Target, a GntR-family acetoin transport repressor from Lactiplantibacillus: MPFATNGAPYYEQLVMQIKQQIVQEVLRPGDQLPSIRAMASEMHLNPNTVSKAYQILEHQRAVYTVKGRGTFVSESSQIATDSNAVDDLQTRLQSLLTEAQFLGISAQQVQAWVTTAYQKGESRDEYPS

Starting antibody Fv (chains H: and L:, each numbered sequentially; unprefixed residues are the target's): VH: QVQLVQSGAEVKKPGASVKVSCKASGYTFTDYYIHWVRQAPGQGLEWMGYIYADSGYIKYAQNFQDRVTMTRDTSISTAYMELSRLRSDDTAVYYCARESTNVLKKGVMDYWGQGTTVTVSS VL: DIVMSQSPSSLSASVGDRVTITCKSSQSTSFLMGLHNLLAWYQQKPGKSPKLLIYWASTRESGVPDRFSGSGSGTDFTLTISSLQPEDFATYYCQQYQKYFTFGQGTKLEIK

Co-folded model of the target and the binder:
């Protein structure tokens, strides 16, 4: 099974996987994603699950659709300039940090999580890699 | 039929620059990335970078970032690689190769130019 | 950068032999939650450009004979030639295309 059984719906897992590949530059601006049918076949998913993931990605401006042509990875400048998305992300992070405090997780532990997460996804090369 | 035809061999002195061309035919040039890969005598393949033919978006390998410039002219379906401040260890065969933007074909360098020999000697 | 290590550096074999060449990457090459691995194999004969044999670790390019097969996942990959033909004596390169594009150092396959 290609998807984790951590309680997250498969469409959310697919969304996060695609975003991670964009962050890691595996998927580059202008690259064409598989059609909904092709992705559903390759991943052994219901086409509706893939469609929902693609709609979420398009709403978040990670991808865009050209009718008759397909779905393409967005230019990173469109993502980077969306201040409302950054504000929303900060609000959600603040909520998660409140939950962490409620569970007794220290700021030091959270800082360690952040360091690990950015090192795993991070190319520390001084130039794009 | 797909073809990538490169410019002819070059002999250069250390400190000079070289510009190699790669003319594409038989396909829609702007649907593809063009990669440059070199091979020193008796050595393996070394990726130098790519350019997306449509937008001109570029990525250079770290080792070449300060000396290489990749460009293209979509009106004549031609990509260019220029390497400056040449050294004797830049002596190599330089290849262009195409890659589709379709992620179901991602990373496939399916057609290569014939190669351009660049010799750097004093 | 992702480093690619090929083994062996050279190999002598006879026509009809089965040979294997291995390639290891320093990082995972998984794409789409492990559905595909972004790893290609190329064949290069002296004085010629490289020729694509295998992509996605195991998919043969059009026109490549059935005797060539690729396998593996994650970081460990194998190219197998099931019955060597005279035209198969060449140098073989693996290449990852997950994060930029790096080649293994090559494996020279020579006639015994």
């Amino acid at each position: 099974m290609p998807f984790a059984t951590n309680g997250a719906p498969y469409y959310e897992q697919l969304v996060m996987q695609i975003k991670q590949q964009i962050v890691q530059e595996v998927l580059r601006p202008g690259d064409q994603l598989p059609s909904i049918r092709a992705m559903a076949s390759e991943m052994h998913l219901n086409p509706n699950t893939v469609s929902k993931a693609y709609q979420i990605l398009e709403h978040q401006r990670a991808v865009y659709t050209v009718k008759g042509r397909g779905t393409f990875v967005s230019e990173s400048s469109q993502i980077a300039t969306d201040s409302n998305a950054v504000d929303d992300l900060q609000t959600r992070l603040q909520s998660l940090l409140t939950e962490a405090q409620f569970l007794g997780i220290s700021a030091q532990q959270v800082q360690a999580w952040v360091t690990t997460a950015y090192q795993k996804g991070e190319s520390r090369d001084e130039y794009p890699s | 039929q797909v073809q990538l035809v490169q410019s002819g061999a070059e002999v250069k002195k250390p400190g000079a620059s070289v510009k190699v061309s790669c003319k594409a035919s038989g396909y829609t040039f702007t649907d593809y990335y063009i990669h440059w890969v070199r091979q020193a005598p008796g050595q393996g393949l070394e990726w130098m970078g790519y350019i997306y033919a449509d937008s001109g978006y570029i990525k250079y390998a770290q080792n070449f970032q300060d000396r290489v410039t990749m460009t293209r002219d979509t009106s004549i379906s031609t990509a260019y690689m220029e390497l400056s401040r040449l050294r004797s260890d830049d002596t190599a065969v330089y290849y262009c190769a195409r890659e589709s933007t379709n992620v179901l074909k991602k990373g496939v360098m399916d057609y290569w130019g014939q190669g351009t020999t660049v010799t750097v000697s004093s | 950068d992702i480093v690619m290590s090929q083994s062996p550096s050279s190999l002598s074999a006879s026509v009809g032999d089965r040979v294997t060449i291995t390639c290891k990457s320093s990082q995972s090459t998984s794409f789409l939650m492990g559905l595909h691995n972004l790893l290609a194999w190329y064949q290069q004969k002296p004085g010629k450009s490289p020729k694509l044999l295998i992509y996605w670790a195991s998919t043969r390019e059009s026109g490549v004979p059935d005797r060539f097969s690729g396998s593996g996942s994650g970081t460990d990959f194998t190219l197998t030639i099931s019955s060597l033909q005279p035209e198969d004596f060449a140098t073989y390169y693996c290449q990852q295309y997950q994060k930029y594009f790096t080649f293994g150092q090559g494996t020279k396959l020579e006639i015994k």

All structures and binding outcomes here are computed predictions, not measurements.

## Design 1

Q: L:Ser30 has no steady target contact. What is the expected effect of L:serine 30 to tyrosine?

A: Binding likely improves, and this becomes the parent sequence. The tyrosine makes no steady contact either. H:Leu104 gains packing against Glu42, so the benefit may be indirect.

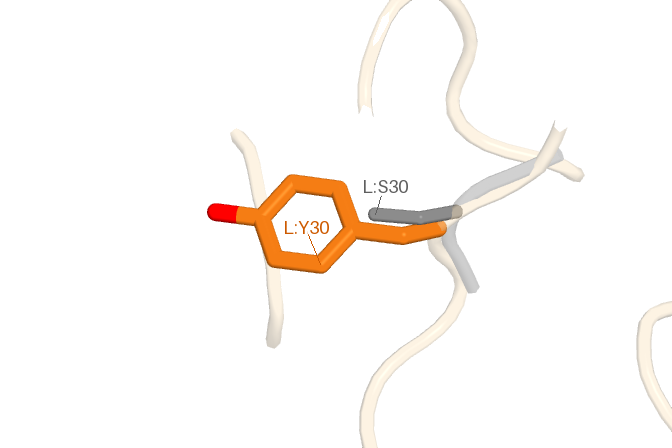
L:serine 30 to tyrosine, old side chain gray and new orange, with no target residue (blue in other close-ups) near enough to draw. In every panel, a dashed line is a polar contact in that particular model; only those that persist from model to model count as bonds in the text.

## Design 2

Q: H:Val103 rests against Leu27, Gln32, Leu33 and Pro34, and its backbone hydrogen-bonds to that of Gln32. With only H:valine 103 to leucine, would binding stay the same?

A: No, it is predicted to decrease. Leucine keeps the backbone bond but stops packing against Gln32, and H:Leu104 loses Glu42. The longer side chain probably fits less well.

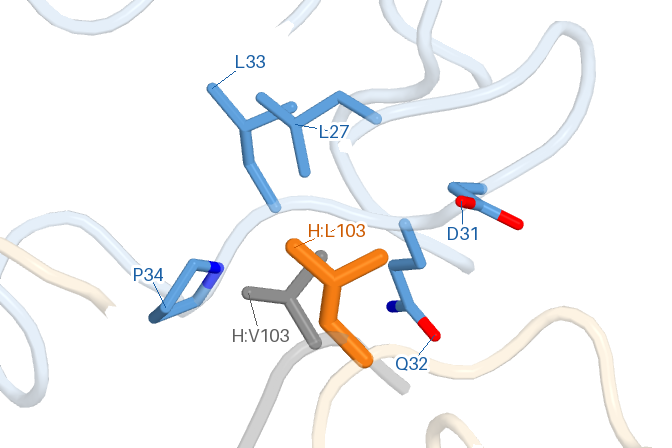
H:valine 103 to leucine, with Leu27, Gln32, Leu33 and Pro34.

## Design 3

Q: L:Met33 contacts Pro2, Phe3, Gln17 and Met43. If my budget covers only improvements, does L:methionine 33 to phenylalanine qualify?

A: It doesn't; predicted binding is about flat, so methionine stays. The ring keeps those contacts and adds Gln13 and Leu14 as the pose shifts. Touching more residues need not help.

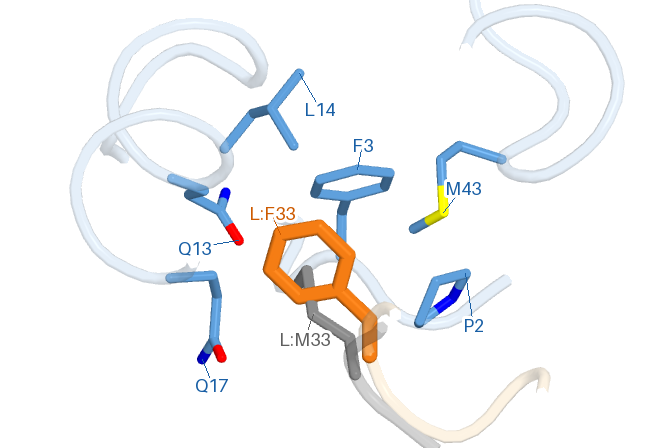
L:methionine 33 to phenylalanine, with Pro2, Phe3, Gln13, Leu14, Gln17 and Met43.

## Design 4

Q: H:Tyr52 lies against Gly30. Is H:tyrosine 52 to leucine expected to keep, gain or lose binding?

A: A large gain is expected, and the edit joins the parent sequence. Leucine only grazes Pro29 and Gly30. Meanwhile, H:Lys106 gains Leu27 packing and a salt bridge to Asp31, and L:His36 settles against Glu42. Removing the bulky ring may let other loops seat more closely.

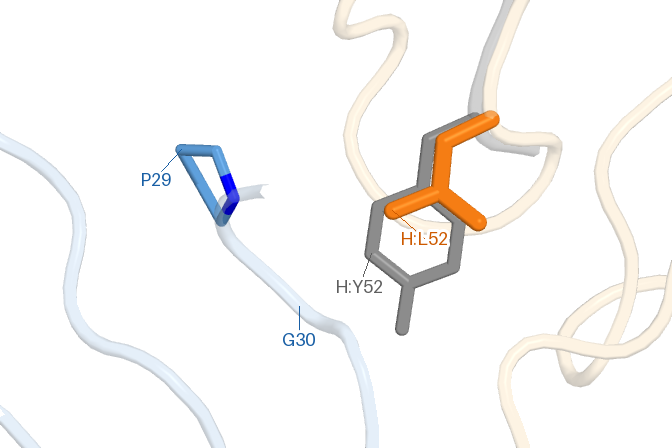
H:tyrosine 52 to leucine, with Pro29 and Gly30.

## Design 5

Q: H:Leu52 grazes Pro29 and Gly30, H:Asn102 brushes Gln32, and L:Leu35 contacts Pro2 and Met43. What is predicted for H:leucine 52 to tyrosine, H:asparagine 102 to aspartate and L:leucine 35 to lysine together?

A: Binding is likely impaired relative to the parent sequence. Tyrosine returns to Gly30, aspartate brushes Gln32, and lysine scarcely reaches Glu42 and His44. L:Leu32 loses Met43 and L:Met33 loses Pro2. Undoing Design 4 and placing a charge in a hydrophobic patch may both contribute.

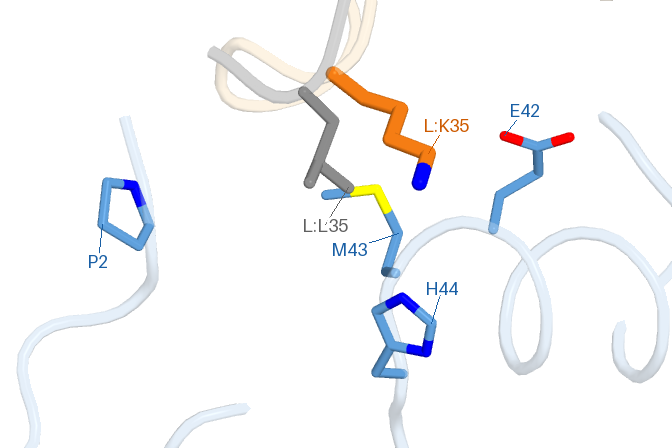
L:leucine 35 to lysine, with Pro2, Glu42, Met43 and His44.

## Design 6

Q: L:Phe31 covers Gln21, Val26 and Leu27, L:Leu32 meets Met43, and L:Tyr100 has no steady contact. Would binding hold with L:phenylalanine 31 to aspartate, L:leucine 32 to serine and L:tyrosine 100 to lysine?

A: No, it is predicted to fall sharply. No reliable bound arrangement emerges. Polar replacements plausibly strip away hydrophobic packing, though no single edit can be blamed.

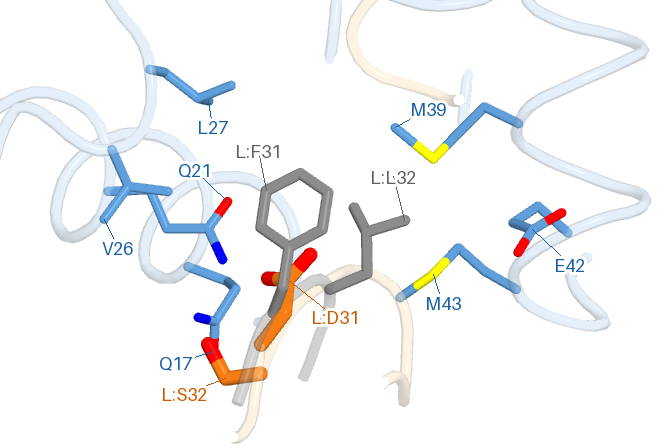
L:phenylalanine 31 to aspartate and L:leucine 32 to serine, overlaid on the parent's pose, with Gln21, Val26, Leu27 and Met43.

## Design 7

Q: H:Lys106 contacts Val26 and Leu27, hydrogen-bonds to Val26's backbone and pairs with Asp31, near the like-charged Arg28. Does H:lysine 106 to tryptophan qualify as an improvement?

A: It doesn't; predicted binding drops steeply, and the complex cannot be modelled with confidence. The lysine's polar bonds probably outweigh any repulsion from Arg28, and tryptophan may be too bulky.

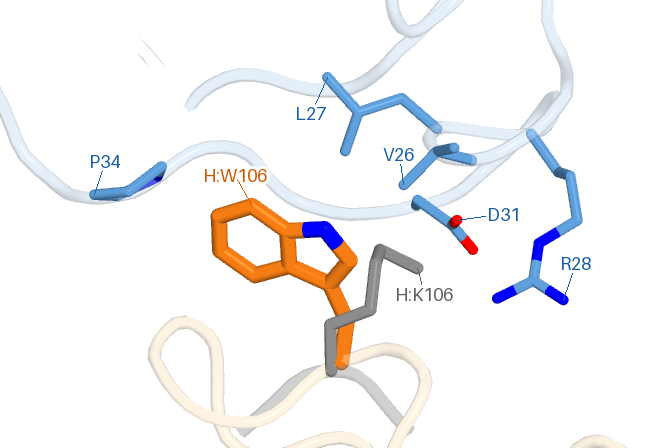
H:lysine 106 to tryptophan, with Val26, Leu27, Arg28 and Asp31.

## Design 8

Q: H:Tyr33 packs and hydrogen-bonds with Arg28 and Asp31, H:Tyr50 leans on Arg28, and H:Ser55 skims Glu75. Would H:tyrosine 33 to proline, H:tyrosine 50 to isoleucine and H:serine 55 to asparagine keep, gain or lose binding?

A: A large loss is predicted, with no dependable pose. Removing both rings around Arg28 is a plausible cause, though the edits are not tested separately.

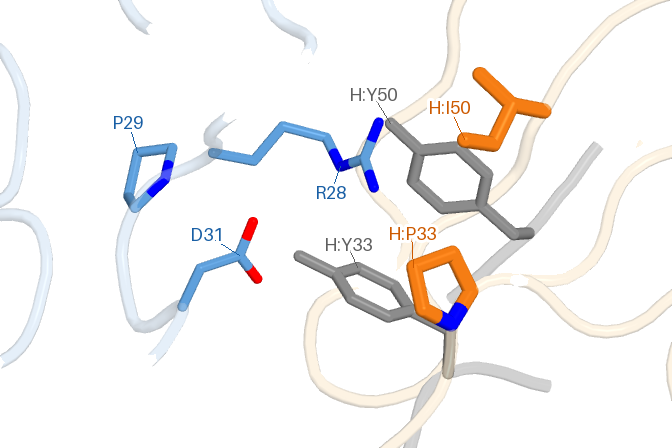
H:tyrosine 33 to proline and H:tyrosine 50 to isoleucine, with Arg28, Pro29 and Asp31.

## Design 9

Q: H:Tyr33 holds Arg28 and Asp31, H:Leu104 contacts Pro34 and Glu42, and L:Phe31 covers Gln21, Val26 and Leu27. What is expected of H:tyrosine 33 to threonine, H:leucine 104 to aspartate and L:phenylalanine 31 to proline?

A: Binding is likely much weaker than in the parent sequence, and the antibody's placement becomes uncertain. Three loops presumably lose packing at once, with each edit's share unknown.

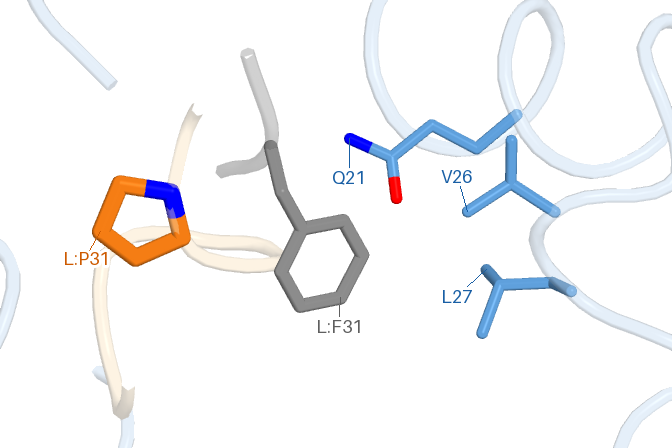
L:phenylalanine 31 to proline, with Gln21, Val26 and Leu27.

## Design 10

Q: H:Val103 sits among Leu27, Gln32, Leu33 and Pro34. If H:valine 103 to tyrosine were the only difference, would binding be unchanged?

A: No, modelled binding decreases. The backbone bond survives, but packing against Leu27 and Gln32 goes. H:Leu104 also loses Pro34 and Glu42, and L:Phe31 loses Leu27. Like leucine, tyrosine seems too large here.

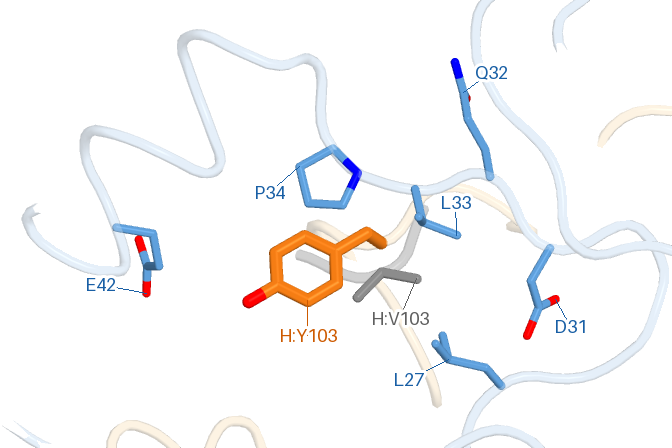
H:valine 103 to tyrosine, with Leu27, Gln32, Leu33 and Pro34.

## Design 11

Q: L:Lys99 forms a salt bridge with Glu25 and lies against it and Ser123. Does L:lysine 99 to tryptophan merit my budget?

A: It doesn't; predicted binding goes down. Tryptophan contacts Glu25 and Lys120 but cannot form the salt bridge. L:Tyr97 loses its hydrogen bond to Glu25's backbone, and H:Lys106 loses Leu27 and Asp31. A positive charge probably suits this spot better.

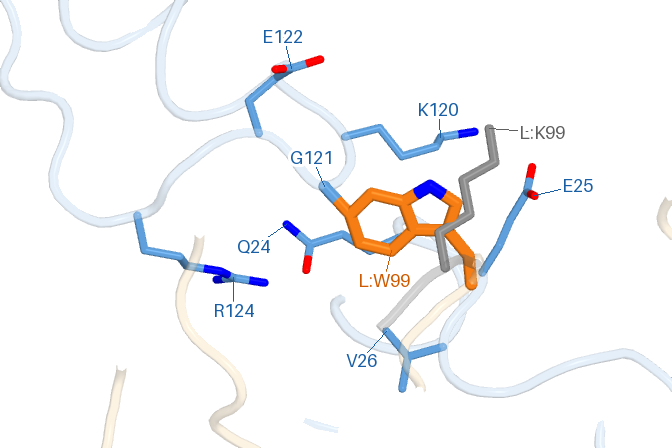
L:lysine 99 to tryptophan, with Glu25 and Lys120.

## Design 12

Q: H:Leu104 rests on Pro34 and Glu42. Should H:leucine 104 to isoleucine keep, gain or lose binding?

A: A large loss is predicted. Isoleucine retains only Pro34. Elsewhere, H:Asp31 loses its salt bridge to Arg69, H:Lys106 loses Leu27 and L:Tyr97 loses Glu25, although L:Leu35 gains Glu42 and L:Gln98 gains Val26. Branching nearer the backbone may disturb how the third heavy-chain loop sits.

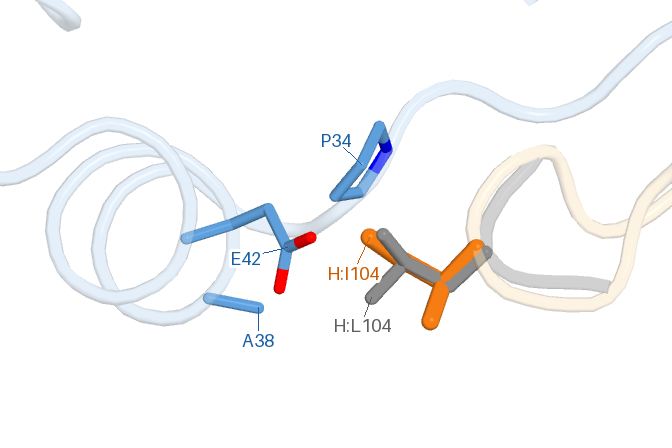
H:leucine 104 to isoleucine, with Pro34, Ala38 and Glu42.

## Design 13

Q: H:Lys59 and L:Lys99 pair with Glu25, and L:His36 hydrogen-bonds to Glu42. What is predicted for H:lysine 59 to arginine, L:histidine 36 to asparagine and L:lysine 99 to tyrosine?

A: Binding is likely far weaker. The pose shifts: arginine keeps the Glu25 salt bridge, asparagine has no steady contact, and tyrosine lies against Lys120 and Gly121. H:Asp31 loses Arg69, H:Leu104 loses Glu42 and L:Leu32 loses Met43. A looser hold on both glutamates may contribute.

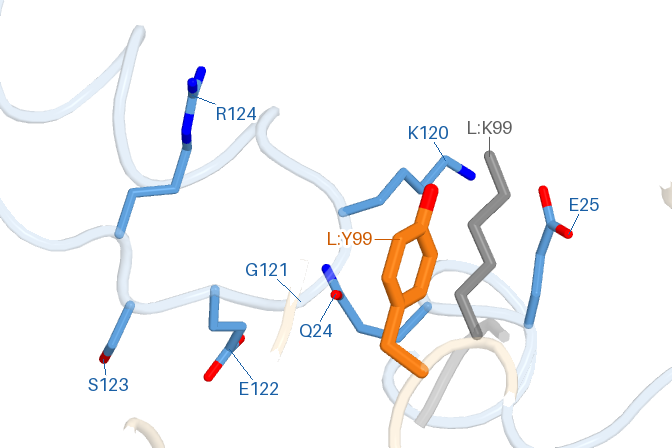
L:lysine 99 to tyrosine, with Glu25, Lys120, Gly121 and Ser123.

## Design 14

Q: H:Leu52 grazes Pro29 and Gly30, H:Ile58 skims Glu126, and L:Phe101 brushes Arg28. Would binding stay level with H:leucine 52 to lysine, H:isoleucine 58 to leucine and L:phenylalanine 101 to tyrosine?

A: No, it is expected to decrease. Lysine presses on Gly30, H:Leu58 has no steady contact, and the new tyrosine hydrogen-bonds to Arg28. Lost packing elsewhere may outweigh that bond: H:Tyr33 against Asp31, H:Leu104 against Glu42, and H:Lys106 against Leu27.

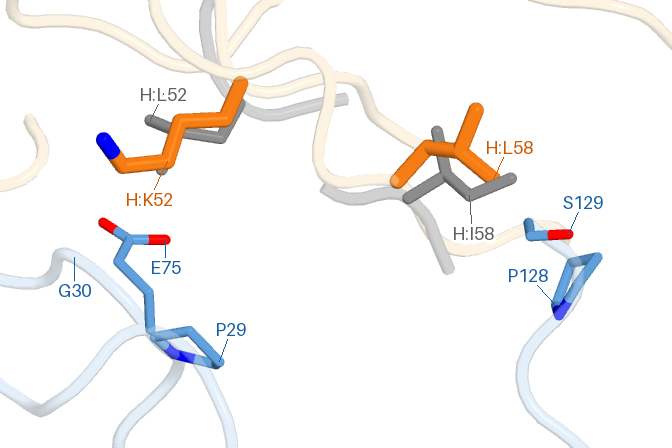
H:leucine 52 to lysine and H:isoleucine 58 to leucine, with Pro29, Gly30, Glu75 and Pro128.

## Design 15

Q: H:Thr101 shares a backbone hydrogen bond with Gln32, while L:Tyr30 and L:Thr59 lack steady contacts. Do H:threonine 101 to isoleucine, L:tyrosine 30 to serine and L:threonine 59 to asparagine together qualify as an improvement?

A: They do; predicted binding goes up, and all three are kept, undoing Design 1. Isoleucine retains the bond and adds packing against Gln32, while neither light-chain position makes steady contact. That packing may help, but it is not tested alone. The gain comes despite H:Lys106 losing Leu27 and Asp31, and L:Tyr97 losing Glu25.

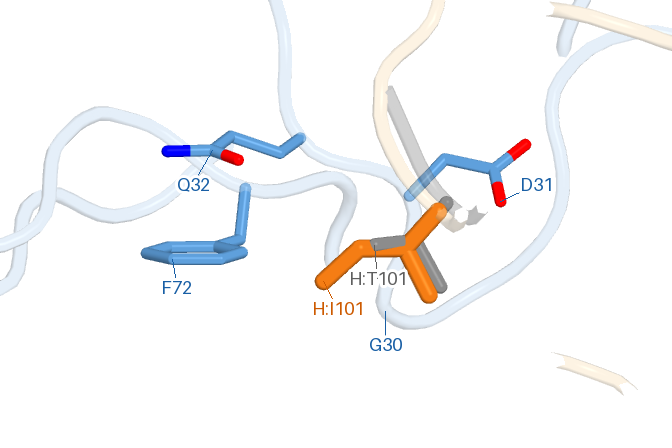
H:threonine 101 to isoleucine, with Gly30, Asp31, Gln32 and Phe72.

## What the predictions favor

Design 15 is the best overall, with predicted binding far better than the start's. It differs from the start by H:Leu52, H:Ile101 and L:Asn59.

Final sequence: VH: QVQLVQSGAEVKKPGASVKVSCKASGYTFTDYYIHWVRQAPGQGLEWMGYILADSGYIKYAQNFQDRVTMTRDTSISTAYMELSRLRSDDTAVYYCARESINVLKKGVMDYWGQGTTVTVSS VL: DIVMSQSPSSLSASVGDRVTITCKSSQSTSFLMGLHNLLAWYQQKPGKSPKLLIYWASNRESGVPDRFSGSGSGTDFTLTISSLQPEDFATYYCQQYQKYFTFGQGTKLEIK

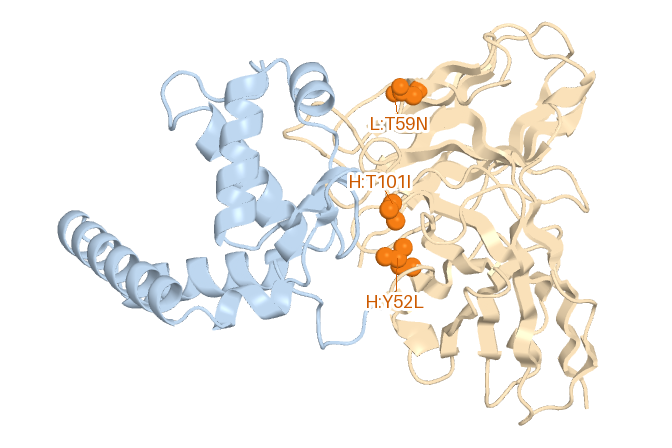
The final complex, target pale blue and binder pale orange, with side chains that differ from the start as orange spheres.

Along the target's Gln32 to Pro34 loop, the predictions favor closely fitted hydrophobic side chains: valine at H:103, leucine at H:104 and possibly isoleucine at H:101, with backbone bonds to Gln32. Beside Gly30, they prefer leucine to tyrosine at H:52.

The favored designs surround Arg28 with H:Tyr33, H:Tyr50 and the acidic H:Glu99. They offer lysines to Glu25 (H:59 and L:99) and to Val26's backbone (H:106). Hydrophobic residues at L:31, L:32, L:33 and L:35 cover the surface around Pro2, Val26 and Met43, while L:His36 hydrogen-bonds to Glu42.

The predictions argue against enlarging H:Val103, moving the branch of H:Leu104, or trading H:Lys106 or L:Lys99 for tryptophan. On the less direct evidence of combined edits, they also disfavor removing the tyrosines around Arg28 or making the light chain's hydrophobic patch polar.